# Fitting a minibinder to the helices of ribosomal protein bS20

The site on bS20, a protein of the bacterial small ribosomal subunit, posed an awkward chemical problem. Its helices offered serines, alanines and a few greasier side chains, bordered by lysines and arginines. A binder had to cover that uneven surface while living next to a lot of positive charge.

Target sequence: MAKRIRSAVKKHRQSLKRRMRNVAVRSRLKTLVKKLRAALEARDLQRAQEALRVVVSAFSKAASKGIIHRRTASRHIARLSKKVHELSKQLEQEQPSG

Starting binder, 83 residues: DREAFIDEFYTVAFRAFVEYVRRADRLDPEERRRYAREFRARTYRRVRRLAREHGVDDEEMRSLARSWFAIVLGDDAEARAAQ

This is the structural model for those sequences.
């Protein structure tokens, strides 16, 4: 009984610490994704590829630290990476260097 | 199906990249470069098998994987910074 109560307090404290970290990380992740989406809307492949690299790195670090769920991060990254790849294919058909 | 392959490719590649980043940040440059080659080789083997399961040819798989590795590996970014 006492052991379970202490465990619950420990879980709560760890949850608060993670929540504070998550707020900062999630804010940064949102900003990075916004920059990537802007590059995709501008059809600027080089800018999109650079933004994607930063996004993937930030999501990977967040997932490896347990700040976000790996499955959620994987799905986000897959969709964004796919959009960059699709843009690359479109620009190769229209203009080689895009 | 190509669309299904692409979705699974990025999922597999990203999960592998999470493990890569976790260790790579603590490695010196030479060890990181070797680990990046290992990460690339492991991921390539997995995604090649995945491509065959979905009926996607090796050329398309290699194009996708090359693009992904160029984007996500720090050594490519550092190599491009040397350009």
């Amino acid at each position: 009984m006492a052991k379970r109560i202490r465990s619950a307090v420990k879980k709560h404290r760890q949850s608060l610490k993670r929540r504070m970290r998550n707020v900062a990380v999630r804010s940064r992740l949102k900003t990075l994704v916004k920059k990537l989406r802007a590059a995709l809307e501008a059809r600027d492949l080089q800018r999109a590829q650079e933004a994607l690299r930063v996004v993937v790195s930030a999501f990977s670090k967040a997932a490896s630290k347990g700040i976000i769920h790996r499955r959620t991060a994987s799905r986000h990254i897959a969709r964004l990476s796919k959009k960059v790849h699709e843009l690359s294919k479109q620009l190769e058909q229209e203009q080689p260097s895009g | 199906d190509r669309e299904a392959f692409i979705d699974e490719f990025y999922t597999v590649a990203f999960r592998a990249f999470v493990e890569y980043v976790r260790r790579a940040d603590r490695l010196d440059p030479e060890e990181r470069r070797r680990y990046a080659r290992e990460f690339r080789a492991r991921t390539y083997r997995r995604v090649r098998r995945l491509a065959r399961e979905h009926g996607v040819d090796d050329e398309e798989m290699r194009s996708l994987a090359r693009s992904w590795f160029a984007i996500v590996l720090g050594d490519d970014a550092e190599a491009r910074a040397a350009q």

Every structure and binding outcome here was computed from a model, and none was measured. Each candidate made substitutions in the parent, meaning the best binder up to that point.

## 1. Thr11 to Arg

Thr11, in the binder's first helix, grazed the target's Ser74 and Ala78. Honestly, the Arg mutant looked like a step backward in the prediction. Arginine added only a glancing contact with the target's Arg75, probably too little to pay for bringing positive charges together.

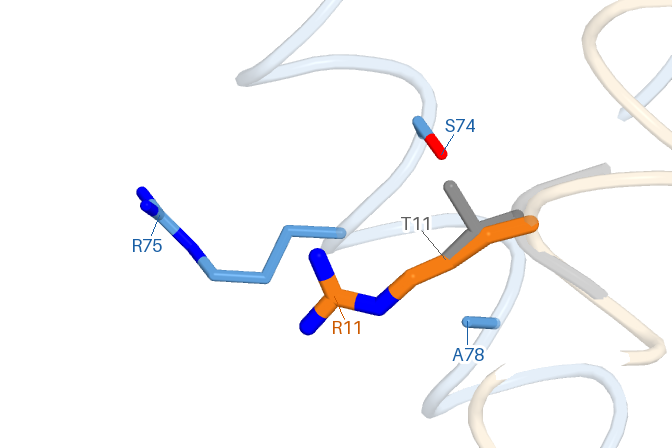
Thr11 to Arg beside target Ser74, Arg75 and Ala78, with the old side chain gray, the new one orange and target residues blue. Each close-up shows one of several predicted models, with close polar atoms joined by dashes; the text counts only contacts that most of the models share.

## 2. Arg2 to Leu

Arg2, at the start of helix 1, sat near a like charge, the target's Lys89. With leucine put there, predicted affinity fell. Leu2 made no lasting target contact. Removing a repulsion might have been expected to help, and the contacts did not explain the loss.

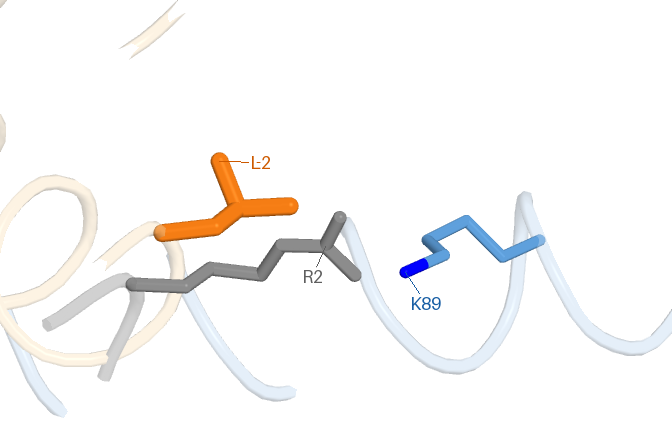
Arg2 to Leu, shown with target Lys89.

## 3. Asp7 to Glu, Phe17 to His, Trp68 to Arg

In helix 1, Asp7 formed a salt bridge with the target's Lys82, and Phe17 rested on its Val56 and Ser60. Trp68, in helix 3, covered target Val56, Ile77 and Ser81. With these substitutions present, the modelled hold loosened drastically, and no reliable binding arrangement emerged. Making two aromatic contacts polar or charged was a plausible cause, though no single change could be blamed.

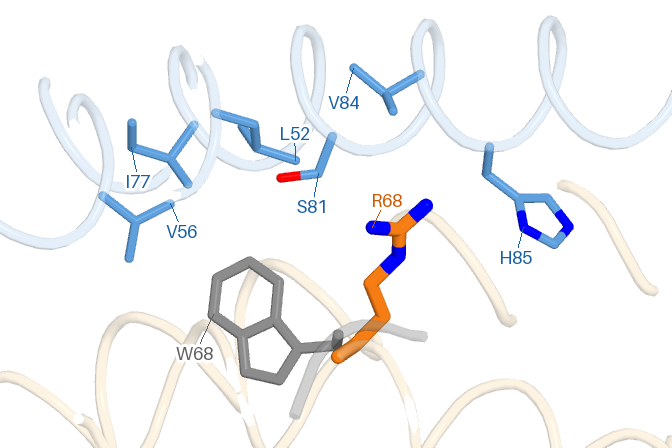
Trp68 to Arg among target Leu52, Val56, Ile77 and Ser81.

## 4. Phe14 to Val

Phe14, midway along helix 1, reached the target's Val56, Phe59, Ser60, Ala73, Ser74 and Ile77. For this binder, valine was predicted to be roughly binding-neutral. It kept only Ser74 and Ile77, and the binder's Val18 slipped off target Ser64. Why so much lost packing cost so little was unclear. The parent kept Phe14.

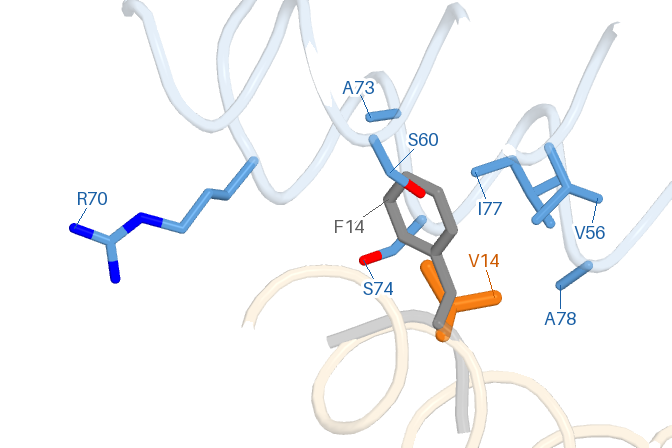
Phe14 to Val near target Val56, Ser60, Ala73, Ser74 and Ile77.

## 5. Ile71 to Lys

Ile71, in helix 3, nestled against the target's Gln49, Leu52 and Arg53. The computed result was far weaker binding, and the model could not place the binder with confidence. Lysine probably suited neither the greasy leucine nor the positive arginine.

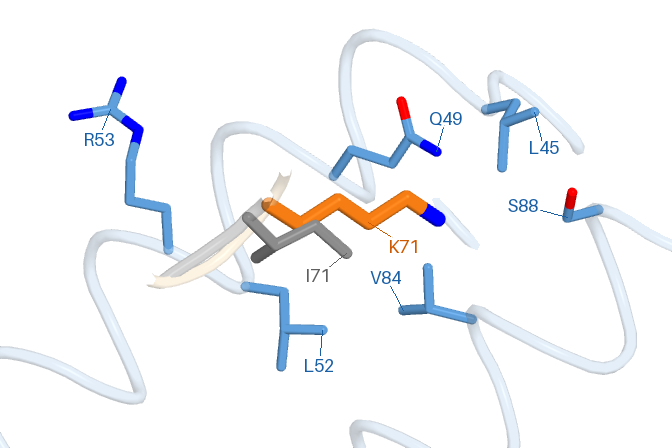
Ile71 to Lys, overlaid on the parent's pose, near target Gln49, Leu52 and Arg53.

## 6. Leu64 to Glu, Ile71 to Leu, Val72 to Glu

These helix 3 residues met the target at His85 (Leu64), around Leu52 (Ile71) and at Val56 (Val72). Engineered this way, the binder was predicted to be a much looser partner, with no dependable docking. Even on a basic target, acids may have been costly where hydrocarbon had packed, though the effects were not separated.

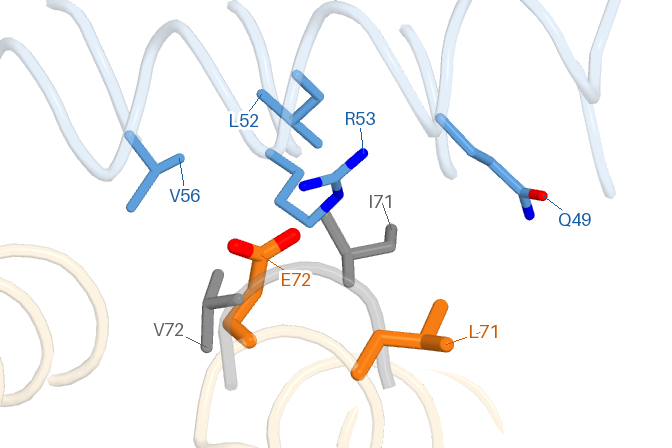
Ile71 to Leu and Val72 to Glu, overlaid on the parent's pose, near target Leu52, Arg53 and Val56.

## 7. Tyr10 to Ile, Ile71 to Tyr, Ala77 to Val

Tyr10, in helix 1, lay across the target's Ala78, Ser81 and Lys82. Ile71 sat by target Leu52, while the binder's Ala77, in helix 4, had no regular partner. Frankly, this mutant looked like a long step backward in the model, which found no convincing complex. Losing a ring at one contact and forcing one into another may have spoiled the fit.

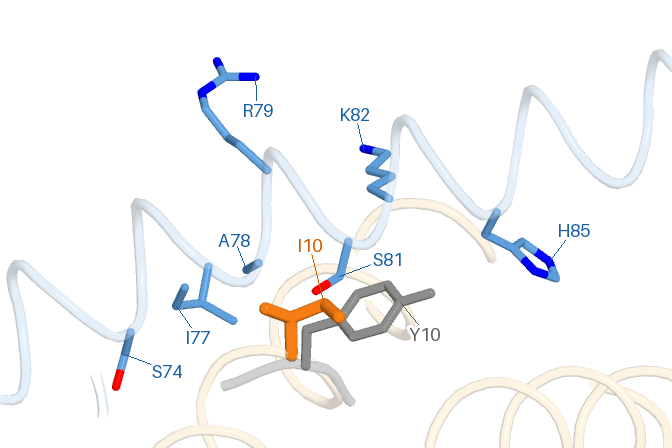
Tyr10 to Ile, overlaid on the parent's pose, near target Ala78, Ser81 and Lys82.

## 8. Arg15 to Leu

Arg15, in helix 1, only brushed the target's Ser74. When leucine went in, predicted affinity rose. Leu15 packed against target Arg70 and Ser74, although the binder's Trp68 lost touch with target Val56 and Ile77. An arginine's stem offers hydrocarbon surface, and leucine could presumably use it without charge repulsion. This candidate became the parent.

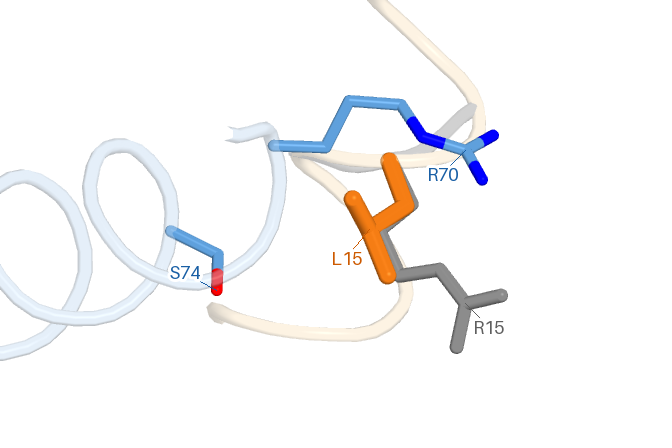
Arg15 to Leu beside target Arg70 and Ser74.

## 9. Tyr10 to Pro

Tyr10 still spanned the target's Ala78, Ser81 and Lys82. With proline present, the hold was predicted to loosen sharply. Pro10 reached only Ala78, and the binder's Val72 left target Val56. Proline lacks the backbone NH that a helix needs, so it likely disturbed helix 1 besides removing the ring.

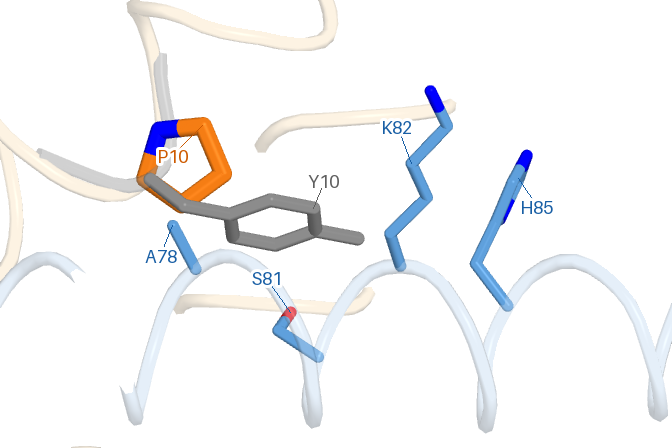
Tyr10 to Pro near target Ala78, Ser81, Lys82 and His85.

## 10. Asp7 to Asn, Phe17 to Leu, Leu64 to Lys

Asp7 paired with the target's Lys82, Phe17 covered its Val56 and Ser60, and Leu64 leaned on its His85. For this binder, the trio hindered predicted binding. Asn7 merely skimmed target Ala78, Leu17 kept only Ser60, and Lys64 hydrogen-bonded to His85. That new bond apparently could not offset the lost salt bridge and packing.

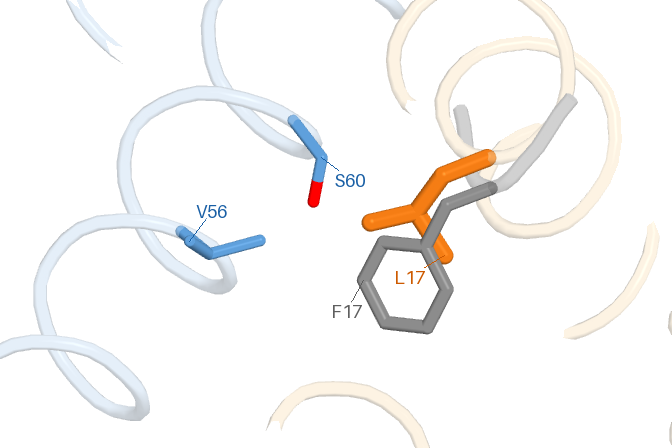
Phe17 to Leu beside target Val56 and Ser60.

## 11. Phe14 to Leu, Leu15 to Met, Phe17 to Tyr

Phe14 occupied the patch around the target's Phe59 and Ile77, Leu15 met its Arg70 and Ser74, and Phe17 met its Val56 and Ser60. The calculation gave far weaker binding and no trustworthy pose. Each substitution was chemically mild, and no contacts were available to say which mattered.

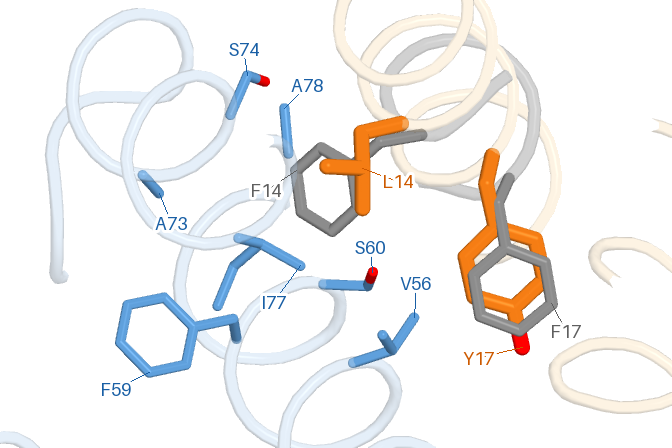
Phe14 to Leu and Phe17 to Tyr near target Val56, Phe59, Ser60 and Ile77.

## 12. Tyr10 to Phe

Tyr10 presented a hydroxyl-bearing ring to the target's Ala78, Ser81 and Lys82. With phenylalanine engineered in, the target was predicted to find an essentially unchanged partner. Phe10 kept those contacts and added target His85, while the binder's Trp68 regained target Val56 and Ile77. The hydroxyl seemed dispensable, but the parent retained Tyr10.

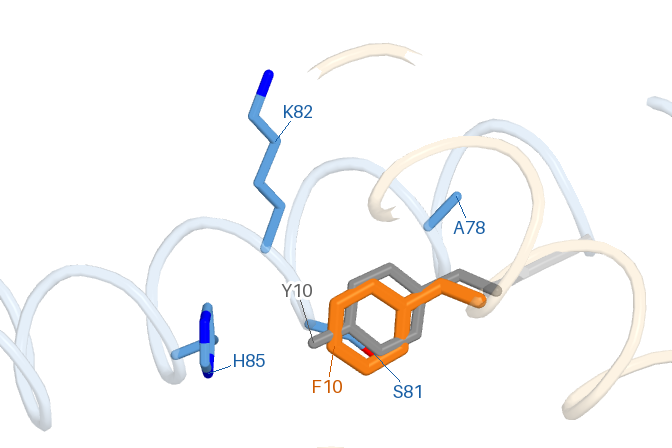
Tyr10 to Phe against target Ala78, Ser81, Lys82 and His85.

## 13. Asp7 to Phe, Thr11 to Arg, Glu78 to Val

Asp7 held its salt bridge to the target's Lys82, Thr11 grazed target Ser74 and Ala78, and the binder's Glu78, in helix 4, made no sustained contact. Honestly, this mutant looked like an improvement in the prediction. Phe7 lay on target Ala78 and Arg79, Arg11 packed on Ser74, and the binder's Val78 stayed clear. Since Arg11 alone had fared worse in an earlier parent, the new ring was a tempting but untested explanation. All three were carried forward.

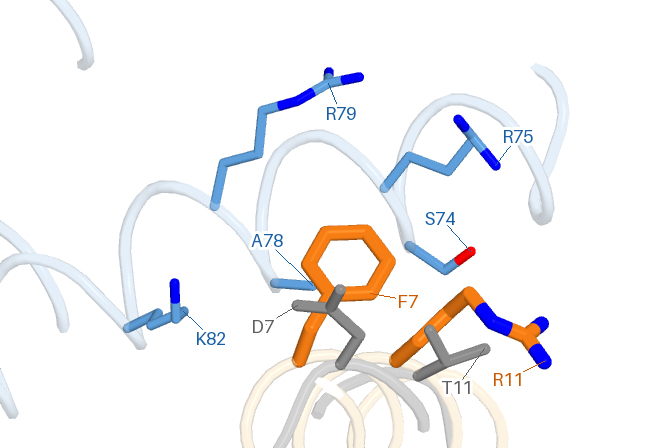
Asp7 to Phe and Thr11 to Arg near target Ser74, Arg75, Ala78, Arg79 and Lys82.

## 14. Phe17 to Tyr, Val18 to Met, Val21 to Arg

Along helix 1, Phe17 touched the target's Val56 and Ser60, Val18 its Ser60, Ala63, Ser64 and Arg70, and Val21 its Lys61. When these substitutions went in, modelled affinity rose. Tyr17 kept the same partners, Met18 kept all but Ser64, and Arg21 hydrogen-bonded to target Ser57 despite nearby Lys61. In helix 3, Ile71 and Val72 regained target Gln49 and Val56, respectively. The new bond and restored packing may both have contributed. This became the parent.

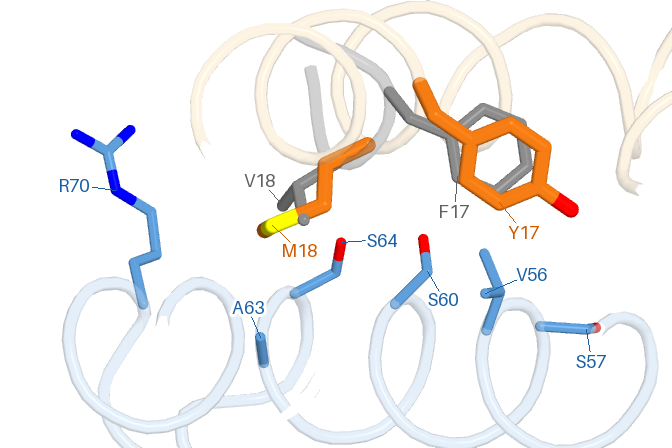
Val18 to Met and Phe17 to Tyr near target Val56, Ser60, Ala63 and Arg70.

## 15. Arg11 to Lys

Arg11 rested against the target's Ser74. With lysine present, the predicted hold stayed about the same. Lys11 packed on Ser74 and also target Ala78, suggesting that either long, positive side chain served similarly. Arg11 stayed.

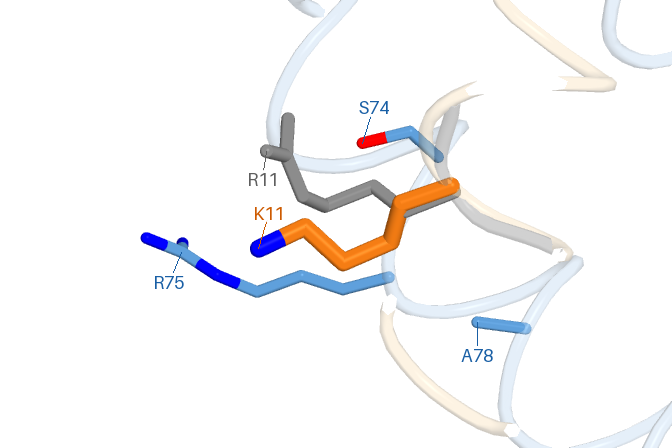
Arg11 to Lys beside target Ser74, Arg75 and Ala78.

## 16. Phe7 to Tyr, Tyr17 to Leu, Arg21 to Gln

In this parent, Phe7 covered the target's Arg75, Ala78 and Arg79, Tyr17 its Val56 and Ser60, and Arg21 bonded to its Ser57. For this binder, the combination was predicted to hinder binding. Tyr7 kept only Ala78, Leu17 just skimmed Val56, and Gln21 hydrogen-bonded to Ser60 instead. Thinner packing was a likely cause, although its share was unknown.

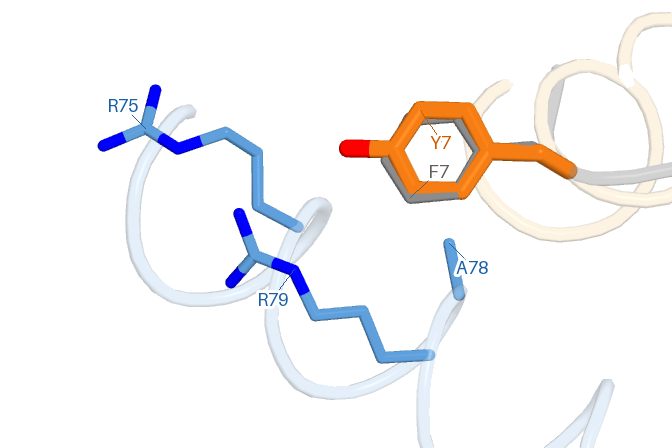
Phe7 to Tyr near target Arg75, Ala78 and Arg79.

## 17. Phe14 to Trp

Phe14 still contacted the target's Val56, Phe59, Ser60, Ala73, Ser74 and Ile77. Computed binding with tryptophan was far weaker. Trp14 hydrogen-bonded to target Ser81 but lost Phe59, Ser60 and Ala73. The binder's Arg11, Tyr17 and Met18 each lost a contact too, though Met18 picked up Ala73. Since valine had been tolerated, the larger ring was probably too bulky to seat properly.

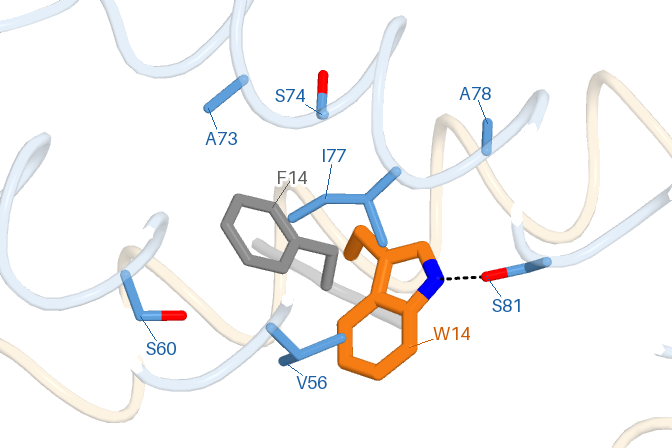
Phe14 to Trp among target Val56, Ser60, Ala73, Ile77 and Ser81.

## 18. Ile6 to Phe, Leu64 to Met, Ile71 to Lys

Ile6, in helix 1, touched the target's Lys82, Leu64 its His85, and Ile71 its Gln49, Leu52 and Arg53. So engineered, the binder was predicted to be a much looser partner. Phe6 and Met64 kept their contacts, but Lys71 retained only Gln49. A new salt bridge from the binder's Glu19 to target Arg70 did not rescue it. Lys71 was the main suspect, having done similar damage alone.

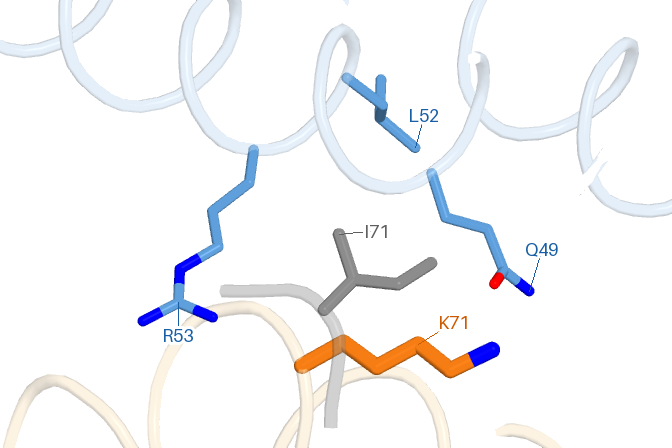
Ile71 to Lys beside target Gln49, Leu52 and Arg53.

## 19. Arg21 to Phe

Arg21 hydrogen-bonded to the target's Ser57 and lay close to its Lys61. Honestly, the Phe mutant looked like a step backward in the model. Phe21 found no stable contact, although the binder's Tyr17 now touched Ser57. The hydrogen bond was apparently worth more than relief from the neighbouring charge.

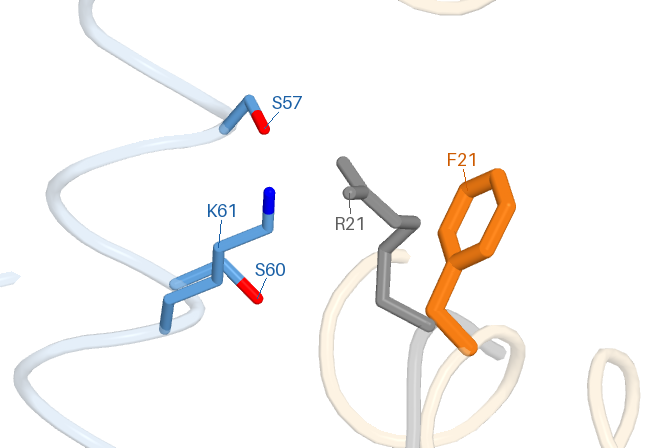
Arg21 to Phe near target Ser57, Ser60 and Lys61.

## What the target wanted

The best design was candidate 14, with a confidently modelled interface and far better predicted binding than the start. It carried Phe7, Arg11, Leu15, Tyr17, Met18, Arg21 and Val78.

Final sequence: DREAFIFEFYRVAFLAYMEYRRRADRLDPEERRRYAREFRARTYRRVRRLAREHGVDDEEMRSLARSWFAIVLGDDAVARAAQ

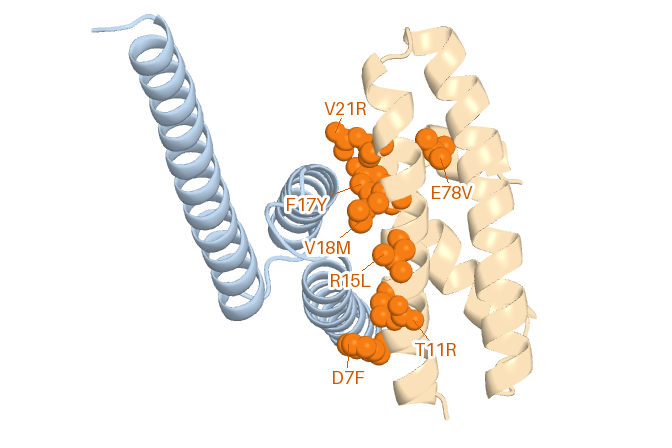
The final complex, with the target pale blue, the binder pale orange and side chains that differ from the start as orange spheres.

The predictions favored a largely hydrophobic stripe along binder helix 1. It used Phe7 against the target's Arg75, Ala78 and Arg79, Tyr or Phe at position 10 over target Ser81 and Lys82, and a ring at position 17 over target Val56 and Ser60. Position 14 accepted Phe or Val. Leu15, the only improvement traced to a single substitution, joined Met18 against target Arg70. Positive side chains fitted at the edges, with Arg or Lys at position 11 and a hydrogen-bonding Arg at position 21, and Arg2 was better kept.

In helix 3, the predictions favored keeping Leu64, Trp68, Ile71 and Val72 against the target's stretch from Gln49 to Val56, its Ile77 and its His85. They most clearly disfavored Pro at position 10, Trp at 14 and Lys at 71. Every candidate that put a charge on that helix 3 face fared worse, although most carried other substitutions too.